# Designing a nanobody against a DjlA N-terminal domain

The site posed a problem of mixed chemistry: a largely helical surface set nonpolar side chains among acids, arginines and exposed backbone, so a binder had to cover the hydrophobic parts while satisfying their polar neighbours. The target was a co-chaperone DjlA N-terminal domain-containing protein from Synechococcales, and the binder was a 115-residue nanobody.

Target sequence: MDSPTAFVAVALAAVSWDGVLTRAGSRALRHSLDYRVPFNQMGDAAMIQLFDRLLADLRSDGAPILMARAALQLDPHERRTAFAVAAEIMRSDGPLVAQEQQILADLAAQLEIETSESARILEVMDILHAELVCSPVAA

Starting nanobody: QVQLVESGGGLVQAGGSLRLSCAASGFTSIIDFTAWYRQAPGKEREWVAAINVKKGRTKYADSVKGRFTISRDNAKNTVYLQMNSLKPEDTAVYYCYVQTKTSYWGQGTQVTVSA

Modelled complex:
């Protein structure tokens, strides 16, 4: 697999750890890639094919093997960026639940990201996704 | 016809060494990733070592770091696992794993380490 494919594999595995990629998960994943080279130059059909291929790999081989393939392709700084993108996607629909925290911990270990560094990345994700305080609109 | 043939397993005393081989044949796609897994009786299969063929990068489970070395002979299309300082807890069936467009598993080779 090439580096762009390995990058997507990390994020896809996080949001489809059970082998199921929901429509909401697919949209969140695509949205996180829209501004990044080379994905910003890919059409929807090419992205769908990439997601389908990686999801098939995840289902047949499991997350540990797919993550080993991705980790060995990516440079250390690319591994950190991929982890951050995965965390952003999982955090985007609310605070991380225990299962999501465990998935991200497993992912950081597979990518060989130091525990203090992964914790710092997750703290930044909490800061990034803090909800703004809004008064309800009265009828 | 795709084949993965593991060899080099056997009985060895603790502190000894073994070299496992996985010969790959019949592949029409490029092999870009190979790994070794092991399964002890009554336990789940666990990942041991992996190599990215093109980049030469390797990754090891913590339980084997410093003792095991994965390598590849491109001319022979063969992956090796050099196992040094073997311990009884390394006793398991060792499986070769290869990824191309799909995944392939070998039949396994038994490694037994006596105290």
């Amino acid at each position: 697999m090439d580096s762009p494919t390995a990058f997507v594999a990390v994020a896809l595995a996080a949001v489809s750890w059970d082998g199921v990629l929901t429509r909401a998960g697919s949209r969140a994943l695509r949205h996180s890639l829209d501004y990044r080279v080379p994905f910003n130059q890919m059409g929807d059909a090419a992205m769908i094919q990439l997601f389908d291929r990686l999801l098939a790999d995840l289902r047949s081989d499991g997350a540990p093997i797919l993550m080993a393939r991705a980790a060995l392709q990516l440079d250390p700084h690319e591994r950190r960026t991929a982890f951050a993108v995965a965390a952003e996607i999982m955090r985007s629909d609310g605070p991380l639940v225990a299962q999501e925290q465990q998935i991200l911990a497993d992912l950081a270990a597979q990518l060989e990201i130091e525990t203090s560094e992964s914790a710092r990345i997750l703290e930044v994700m909490d800061i990034l996704h803090a909800e703004l305080v809004c008064s309800p609109v009265a009828a | 016809q795709v084949q993965l043939v593991e060899s080099g397993g056997g009985l060895v005393q603790a502190g000894g060494s073994l070299r496992l081989s996985c010969a790959a044949s019949g592949f029409t796609s490029i092999i870009d990733f190979t790994a070794w897994y092991r399964q002890a009786p009554g336990k789940e299969r666990e990942w041991v070592a992996a190599i990215n063929v093109k980049k030469g990068r390797t990754k090891y489970a913590d339980s084997v770091k410093g003792r095991f070395t994965i390598s590849r002979d491109n001319a022979k299309n063969t992956v090796y696992l050099q196992m040094n300082s073997l311990k009884p807890e390394d006793t398991a069936v060792y499986y070769c794993y290869v990824q191309t467009k799909t995944s392939y598993w070998g039949q396994g080779t038994q490694v037994t380490v006596s105290a």

All structures and outcomes here were computed from predicted interfaces, not measured. Mutations always refer to the nanobody, numbered sequentially rather than by an antibody scheme. Each candidate was made from, and compared with, the best design so far.

## 1. Phe33→Asp

Phe33, in CDR1, lay against target Ala68, Arg69 and Leu72. Our model estimated that Phe33→Asp greatly diminished binding, and no reliable complex emerged. A small, charged side chain was probably a poor cover for this largely nonpolar patch, even with an arginine nearby.

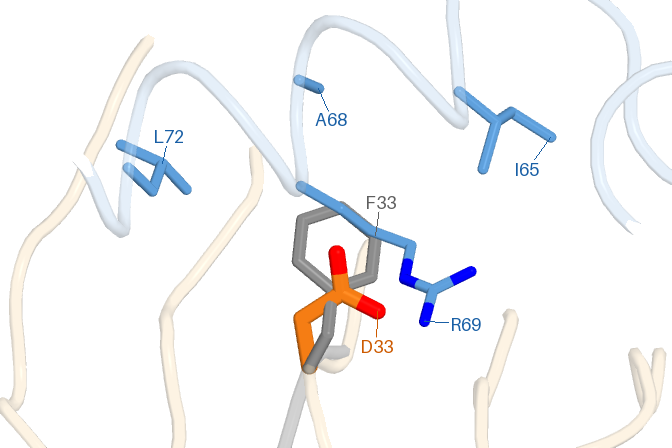
Phe33→Asp overlaid on the earlier pose near target Ile65, Ala68, Arg69 and Leu72, with the old side chain gray, the new one orange and target residues blue. These views use one predicted model apiece and draw its polar contacts as dashes; the text goes by what most predictions agree on, which may be fewer bonds.

## 2. Gln99→Tyr

Gln99, in CDR3, rested against target Arg69. Carrying Gln99→Tyr, the binder was predicted to attach more firmly, and this became the best design so far. Tyrosine kept that contact and hydrogen-bonded to target Asp57 and Arg69. Its flat, polar ring plausibly suited the arginine's flat, charged end.

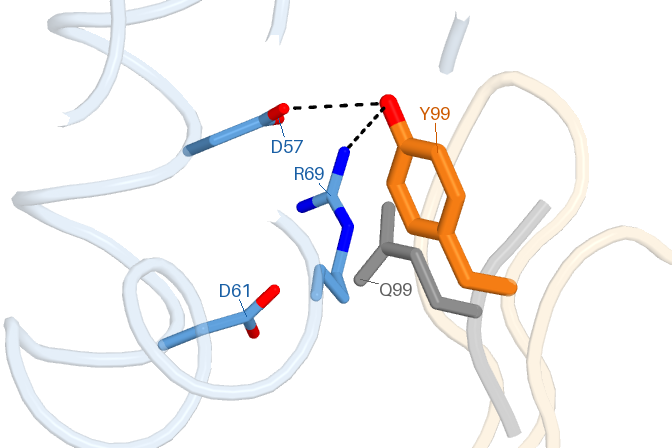
Gln99→Tyr with target Asp57, Asp61 and Arg69.

## 3. Phe33→Leu

This candidate put leucine in place of the CDR1 ring covering target Ala68, Arg69 and Leu72. In the predictions, Phe33→Leu appeared to impair binding severely. The binder could not be placed with confidence, suggesting that hydrophobicity alone did not replace the ring's size and shape.

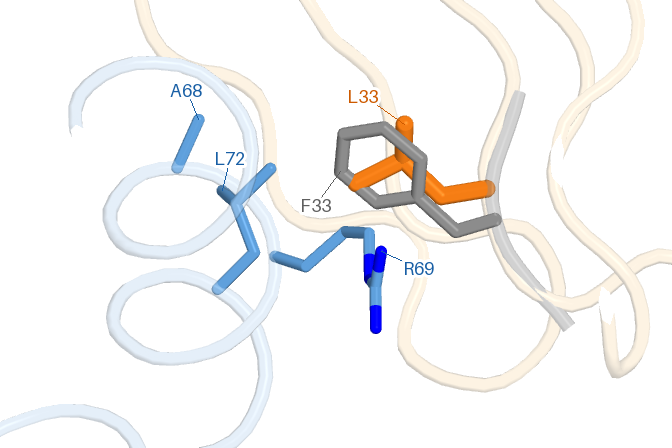
Phe33→Leu with target Ala68, Arg69 and Leu72.

## 4. Arg57→Trp

The binder's Arg57, in CDR2, hydrogen-bonded to the backbone of target Leu72, Gln73 and Leu74. It also leaned on Leu72 and formed a salt bridge with target Asp75, though close to the positive target Arg79. Next to the best design so far, the Arg57→Trp variant was predicted to bind worse.

Tryptophan touched target Leu72, Leu74 and Asp75 without those polar bonds, and binder Asn52 traded its hydrogen bond to target Gln73 for one to the Leu72 backbone. Nonpolar contact apparently could not replace arginine's charge and hydrogen-bond donors.

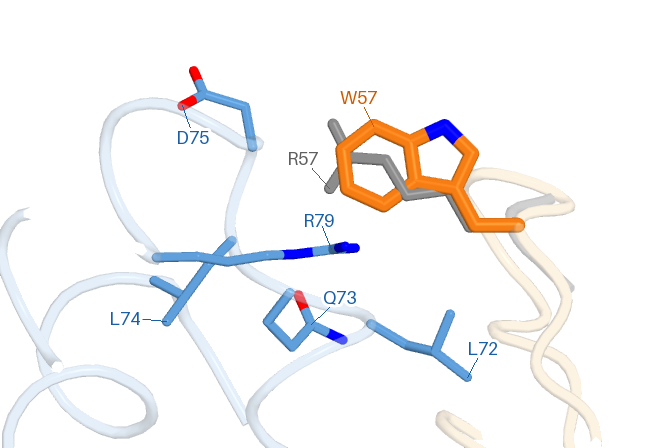
Arg57→Trp with target Leu72, Gln73, Leu74, Asp75 and Arg79.

## 5. Lys101→Gly

Lys101, in CDR3, had no lasting contact with the target. Lys101→Gly left the nanobody an about equally good binder in the model and was not kept. Glycine made no contact either, so the side chain seemed dispensable.

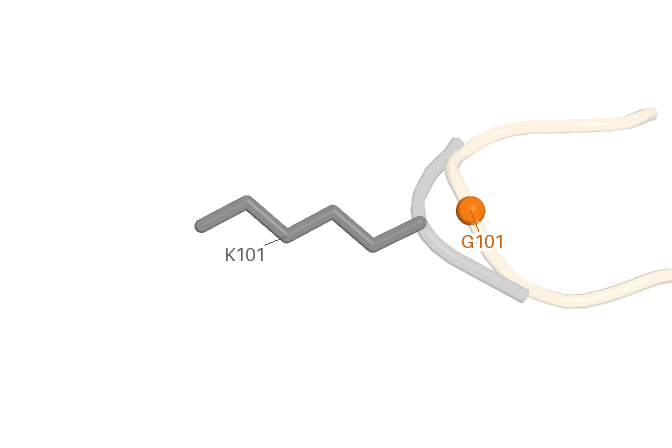
Lys101→Gly, with no target residue close enough to draw.

## 6. Phe33→Met

Here a flexible methionine replaced the ring lying on target Ala68, Arg69 and Leu72. Our model estimated that Phe33→Met diminished binding. Methionine reached Arg69 and Leu72 but missed Ala68, while binder Tyr97 lost target Asp61 and binder Asn52 lost its bond to target Gln73. Its length may have let it stand in for the ring better than leucine or aspartate, though only partly.

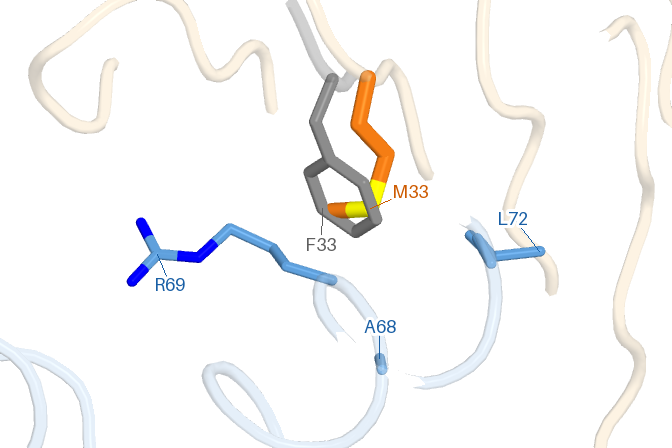
Phe33→Met with target Ala68, Arg69 and Leu72.

## 7. Lys54→Glu

Lys54, in CDR2, made no persistent target contact. Carrying Lys54→Glu, the binder was expected to attach with about equal firmness, and the mutation was set aside. Glutamate only grazed target Gln73, and binder Lys55 lost its hydrogen bond to that residue's backbone. Charge alone seemed to matter little here.

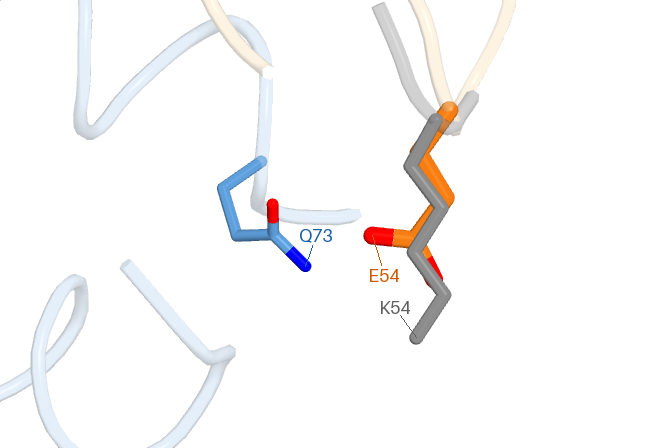
Lys54→Glu with target Gln73.

## 8. Lys55→Phe

Lys55, also in CDR2, lay along target Gln73 and hydrogen-bonded to its backbone. Lys55→Phe appeared to impair predicted binding sharply, leaving no dependable structure. Since the previous candidate had tolerated losing that bond, a rigid, nonpolar ring at this polar edge was the likelier problem.

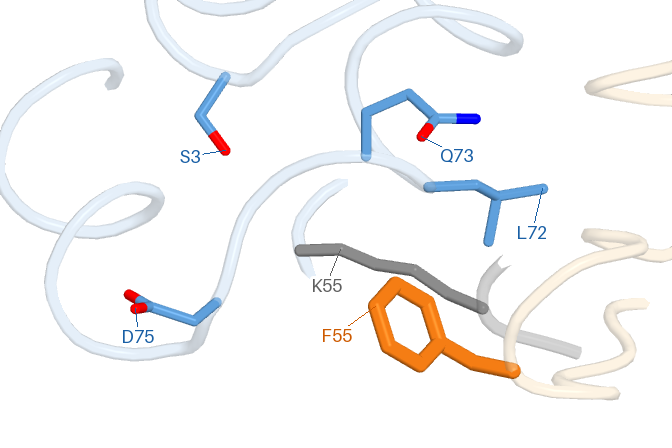
Lys55→Phe with target Ser3, Leu72, Gln73 and Asp75.

## 9. Tyr99→His

Tyr99, in CDR3, lay against target Arg69 and hydrogen-bonded to it and to target Asp57. Next to the best design so far, the Tyr99→His variant was modelled as binding about equally well, and tyrosine stayed. Histidine kept both interactions with Arg69 but not the Asp57 bond, suggesting that a polar ring against the arginine was what counted.

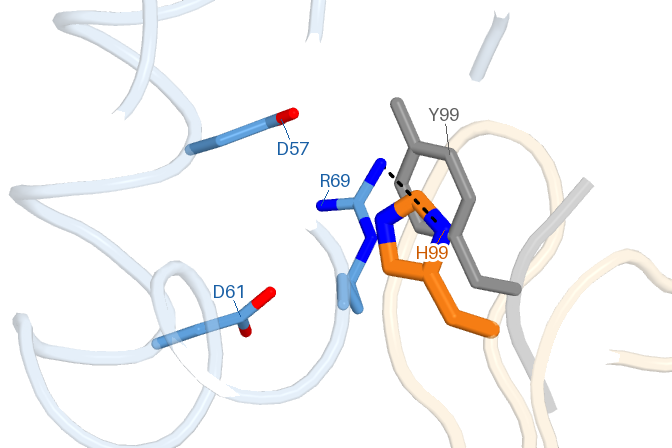
Tyr99→His with target Asp57, Asp61 and Arg69.

## 10. Tyr99→Asp

This candidate exchanged the same ring, which engaged target Asp57 and Arg69, for an acid. Tyr99→Asp left the nanobody a weaker binder by prediction. Aspartate touched Arg69 and formed a salt bridge with it, but the Asp57 bond disappeared, as did hydrogen bonds from binder Asp32, Lys55 and Ser103. The charge pair apparently did not make up for the ring, perhaps because target Asp57 repelled the new acid.

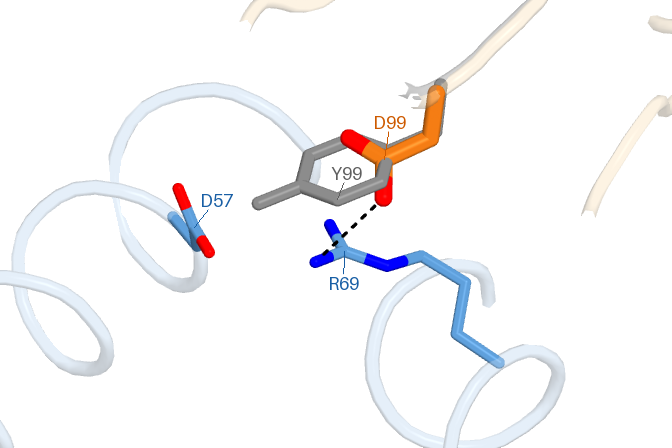
Tyr99→Asp with target Asp57 and Arg69.

## 11. Ser103→Asp

Ser103, in CDR3, hydrogen-bonded to target Asp61. Our model estimated that Ser103→Asp diminished binding drastically, with no trustworthy binding arrangement. Replacing a hydroxyl donor with a carboxylate probably set negative charges against each other.

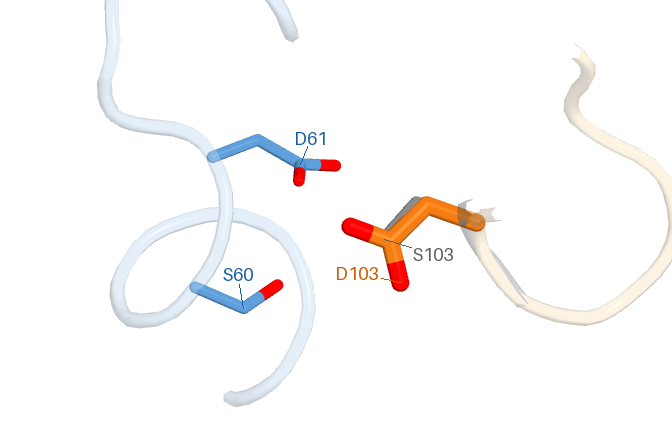
Ser103→Asp with target Ser60 and Asp61.

## 12. Tyr97→Trp

Tyr97, in CDR3, contacted target Asp61 and Ile65 and hydrogen-bonded to the former. Carrying Tyr97→Trp, the binder was predicted to attach far less firmly, and its position became uncertain. The bulkier ring may have crowded the helix, and it lacked tyrosine's hydroxyl.

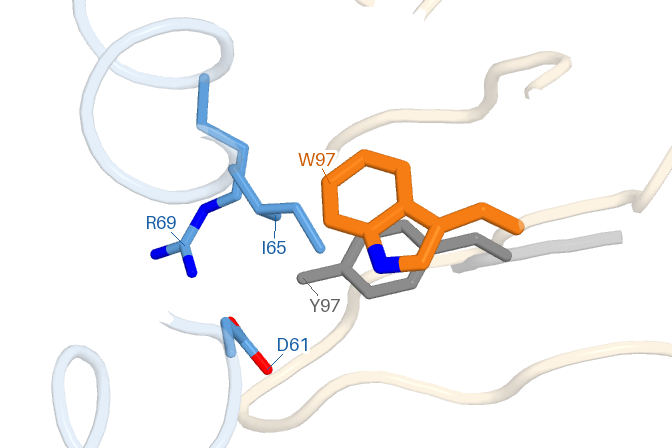
Tyr97→Trp with target Asp61, Ile65 and Arg69.

## 13. Ala50→Asn

Ala50, in CDR2, only brushed target Leu72. In the model, Ala50→Asn appeared to impair binding greatly, and no convincing complex formed. The faint original contact did not explain so large an effect, though there may have been little room for a polar amide beside the leucine.

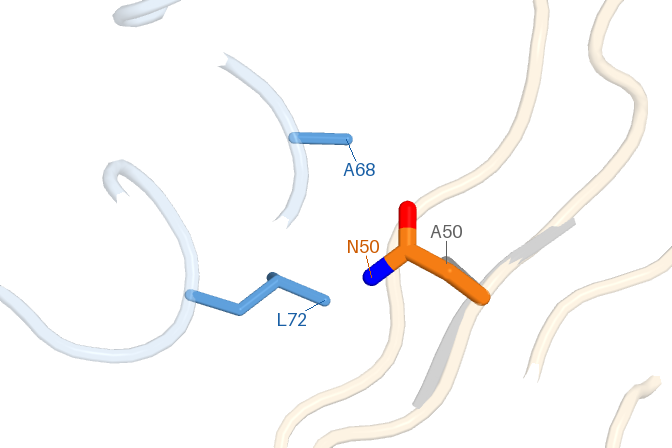
Ala50→Asn overlaid on the earlier pose near target Ala68 and Leu72.

## 14. Phe33→Leu + Arg57→Asn + Lys59→Asp

Binder Phe33 covered the patch around target Arg69, and binder Arg57 held target Asp75 and the backbone preceding it. Lys59, in CDR2, touched target Leu72, Gln110 and Glu112, forming a salt bridge with the last. Next to the best design so far, this variant was predicted to bind far worse, with no credible placement.

Removing positive charges that faced acids looked unfavorable. However, Phe33→Leu alone had been similarly damaging, so the other mutations could not be judged separately.

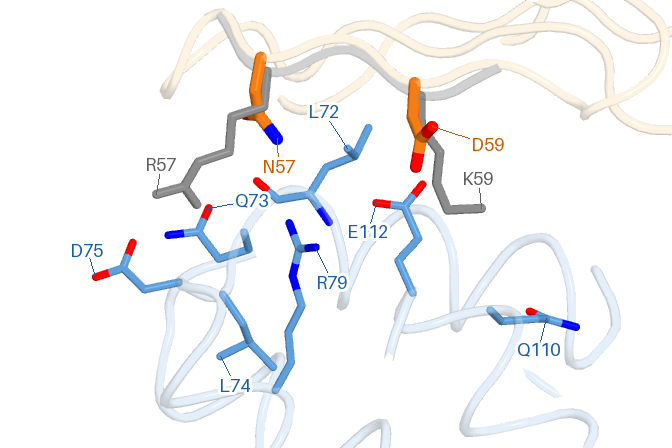
Arg57→Asn + Lys59→Asp overlaid on the earlier pose near target Leu72, Gln73, Leu74, Asp75, Arg79, Gln110 and Glu112.

## 15. Thr100→Ala

Thr100, in CDR3, did not consistently touch the target. Thr100→Ala left the nanobody a stronger binder in the predictions, and it joined Tyr99 in the best design so far. Alanine made no lasting contact either, so contacts did not explain the gain; an effect on loop shape was possible.

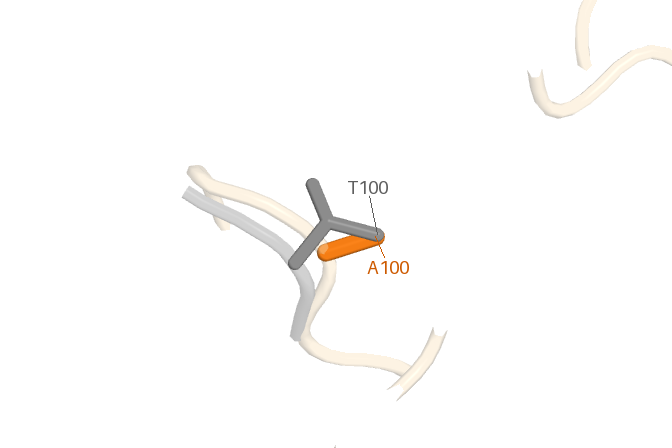
Thr100→Ala, with no target residue close enough to draw.

## 16. Asp32→Tyr

Asp32, in CDR1, hydrogen-bonded to the backbone of target Met1. Our model estimated that Asp32→Tyr diminished binding heavily, and it could not settle on a complex. A bulky ring probably fitted poorly where a small acid had met the start of the target chain.

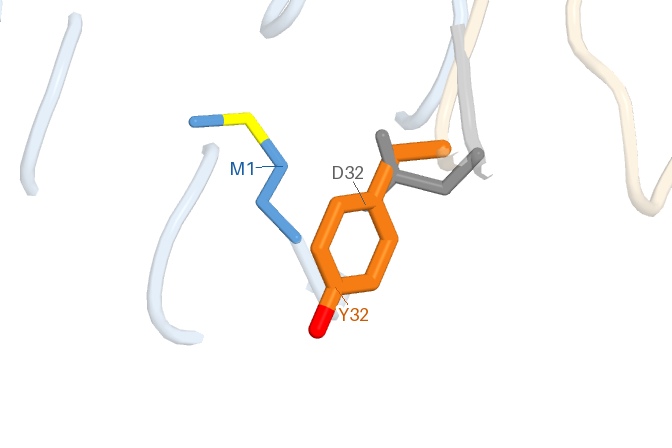
Asp32→Tyr overlaid on the earlier pose near target Met1.

## 17. Lys54→Asp + Lys101→Gly + Thr102→Ser

Lys54 in CDR2 and Lys101 and Thr102 in CDR3 all lacked stable target contacts. Carrying these mutations, the binder was predicted to attach more firmly, and all were kept.

Asp54 hydrogen-bonded to target Gln73, while Gly101 and Ser102 remained out of steady contact. Binder Phe33 lost target Leu72, and binder Lys55 lost its backbone bond to Gln73. The shorter acid may have met Gln73 better than glutamate had, but no single mutation could be credited.

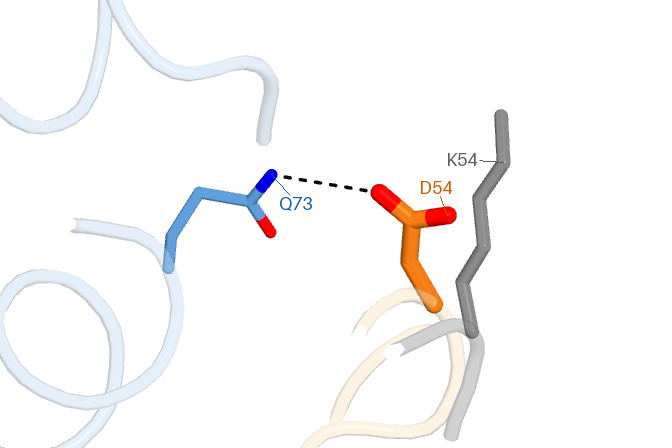
Lys54→Asp with target Gln73.

## The resulting design

The best design overall carried Lys54→Asp + Gln99→Tyr + Thr100→Ala + Lys101→Gly + Thr102→Ser. It was predicted to bind far better than the starting nanobody, with moderate confidence in the interface.

Final nanobody: QVQLVESGGGLVQAGGSLRLSCAASGFTSIIDFTAWYRQAPGKEREWVAAINVDKGRTKYADSVKGRFTISRDNAKNTVYLQMNSLKPEDTAVYYCYVYAGSSYWGQGTQVTVSA

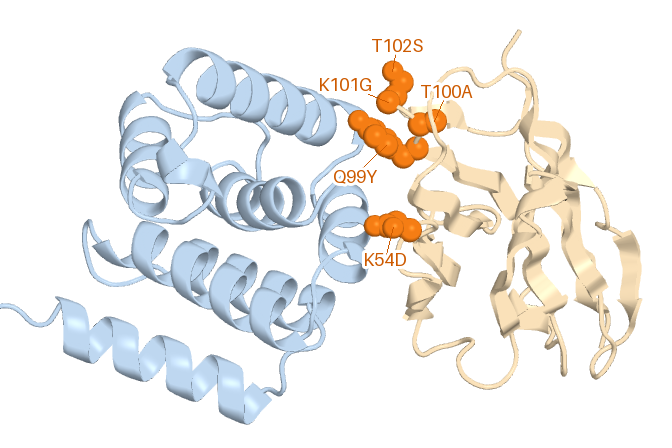
The final complex, with the target pale blue, the binder pale orange and side chains that differ from the start as orange spheres.

## What this target wants from a binder

Along the target helix, the predictions favored rings: binder Phe33 over target Ala68 and Arg69, Tyr97 on target Asp61 and Ile65, and tyrosine or histidine at 99 against target Arg69. Framework Tyr37 and Trp105 also covered target Ile65 but were never varied.

Around these, they favored polar partners: binder Arg57 for target Asp75 and the nearby backbone, Ser103 as a donor to target Asp61, Asp32 at target Met1, and Lys55 beside target Gln73. Binder Asn52 and Asp54 bonded to that glutamine, and Lys59 reached target Gln110 and Glu112, though their individual worth was not isolated. Small residues at binder positions 100–102 accompanied gains without steadily touching the target.

The predictions disfavored smaller, nonaromatic replacements at binder position 33, aspartate at 99 or 103, aromatic rings at 32, 55 or 57, tryptophan at 97, and asparagine in place of the compact Ala50.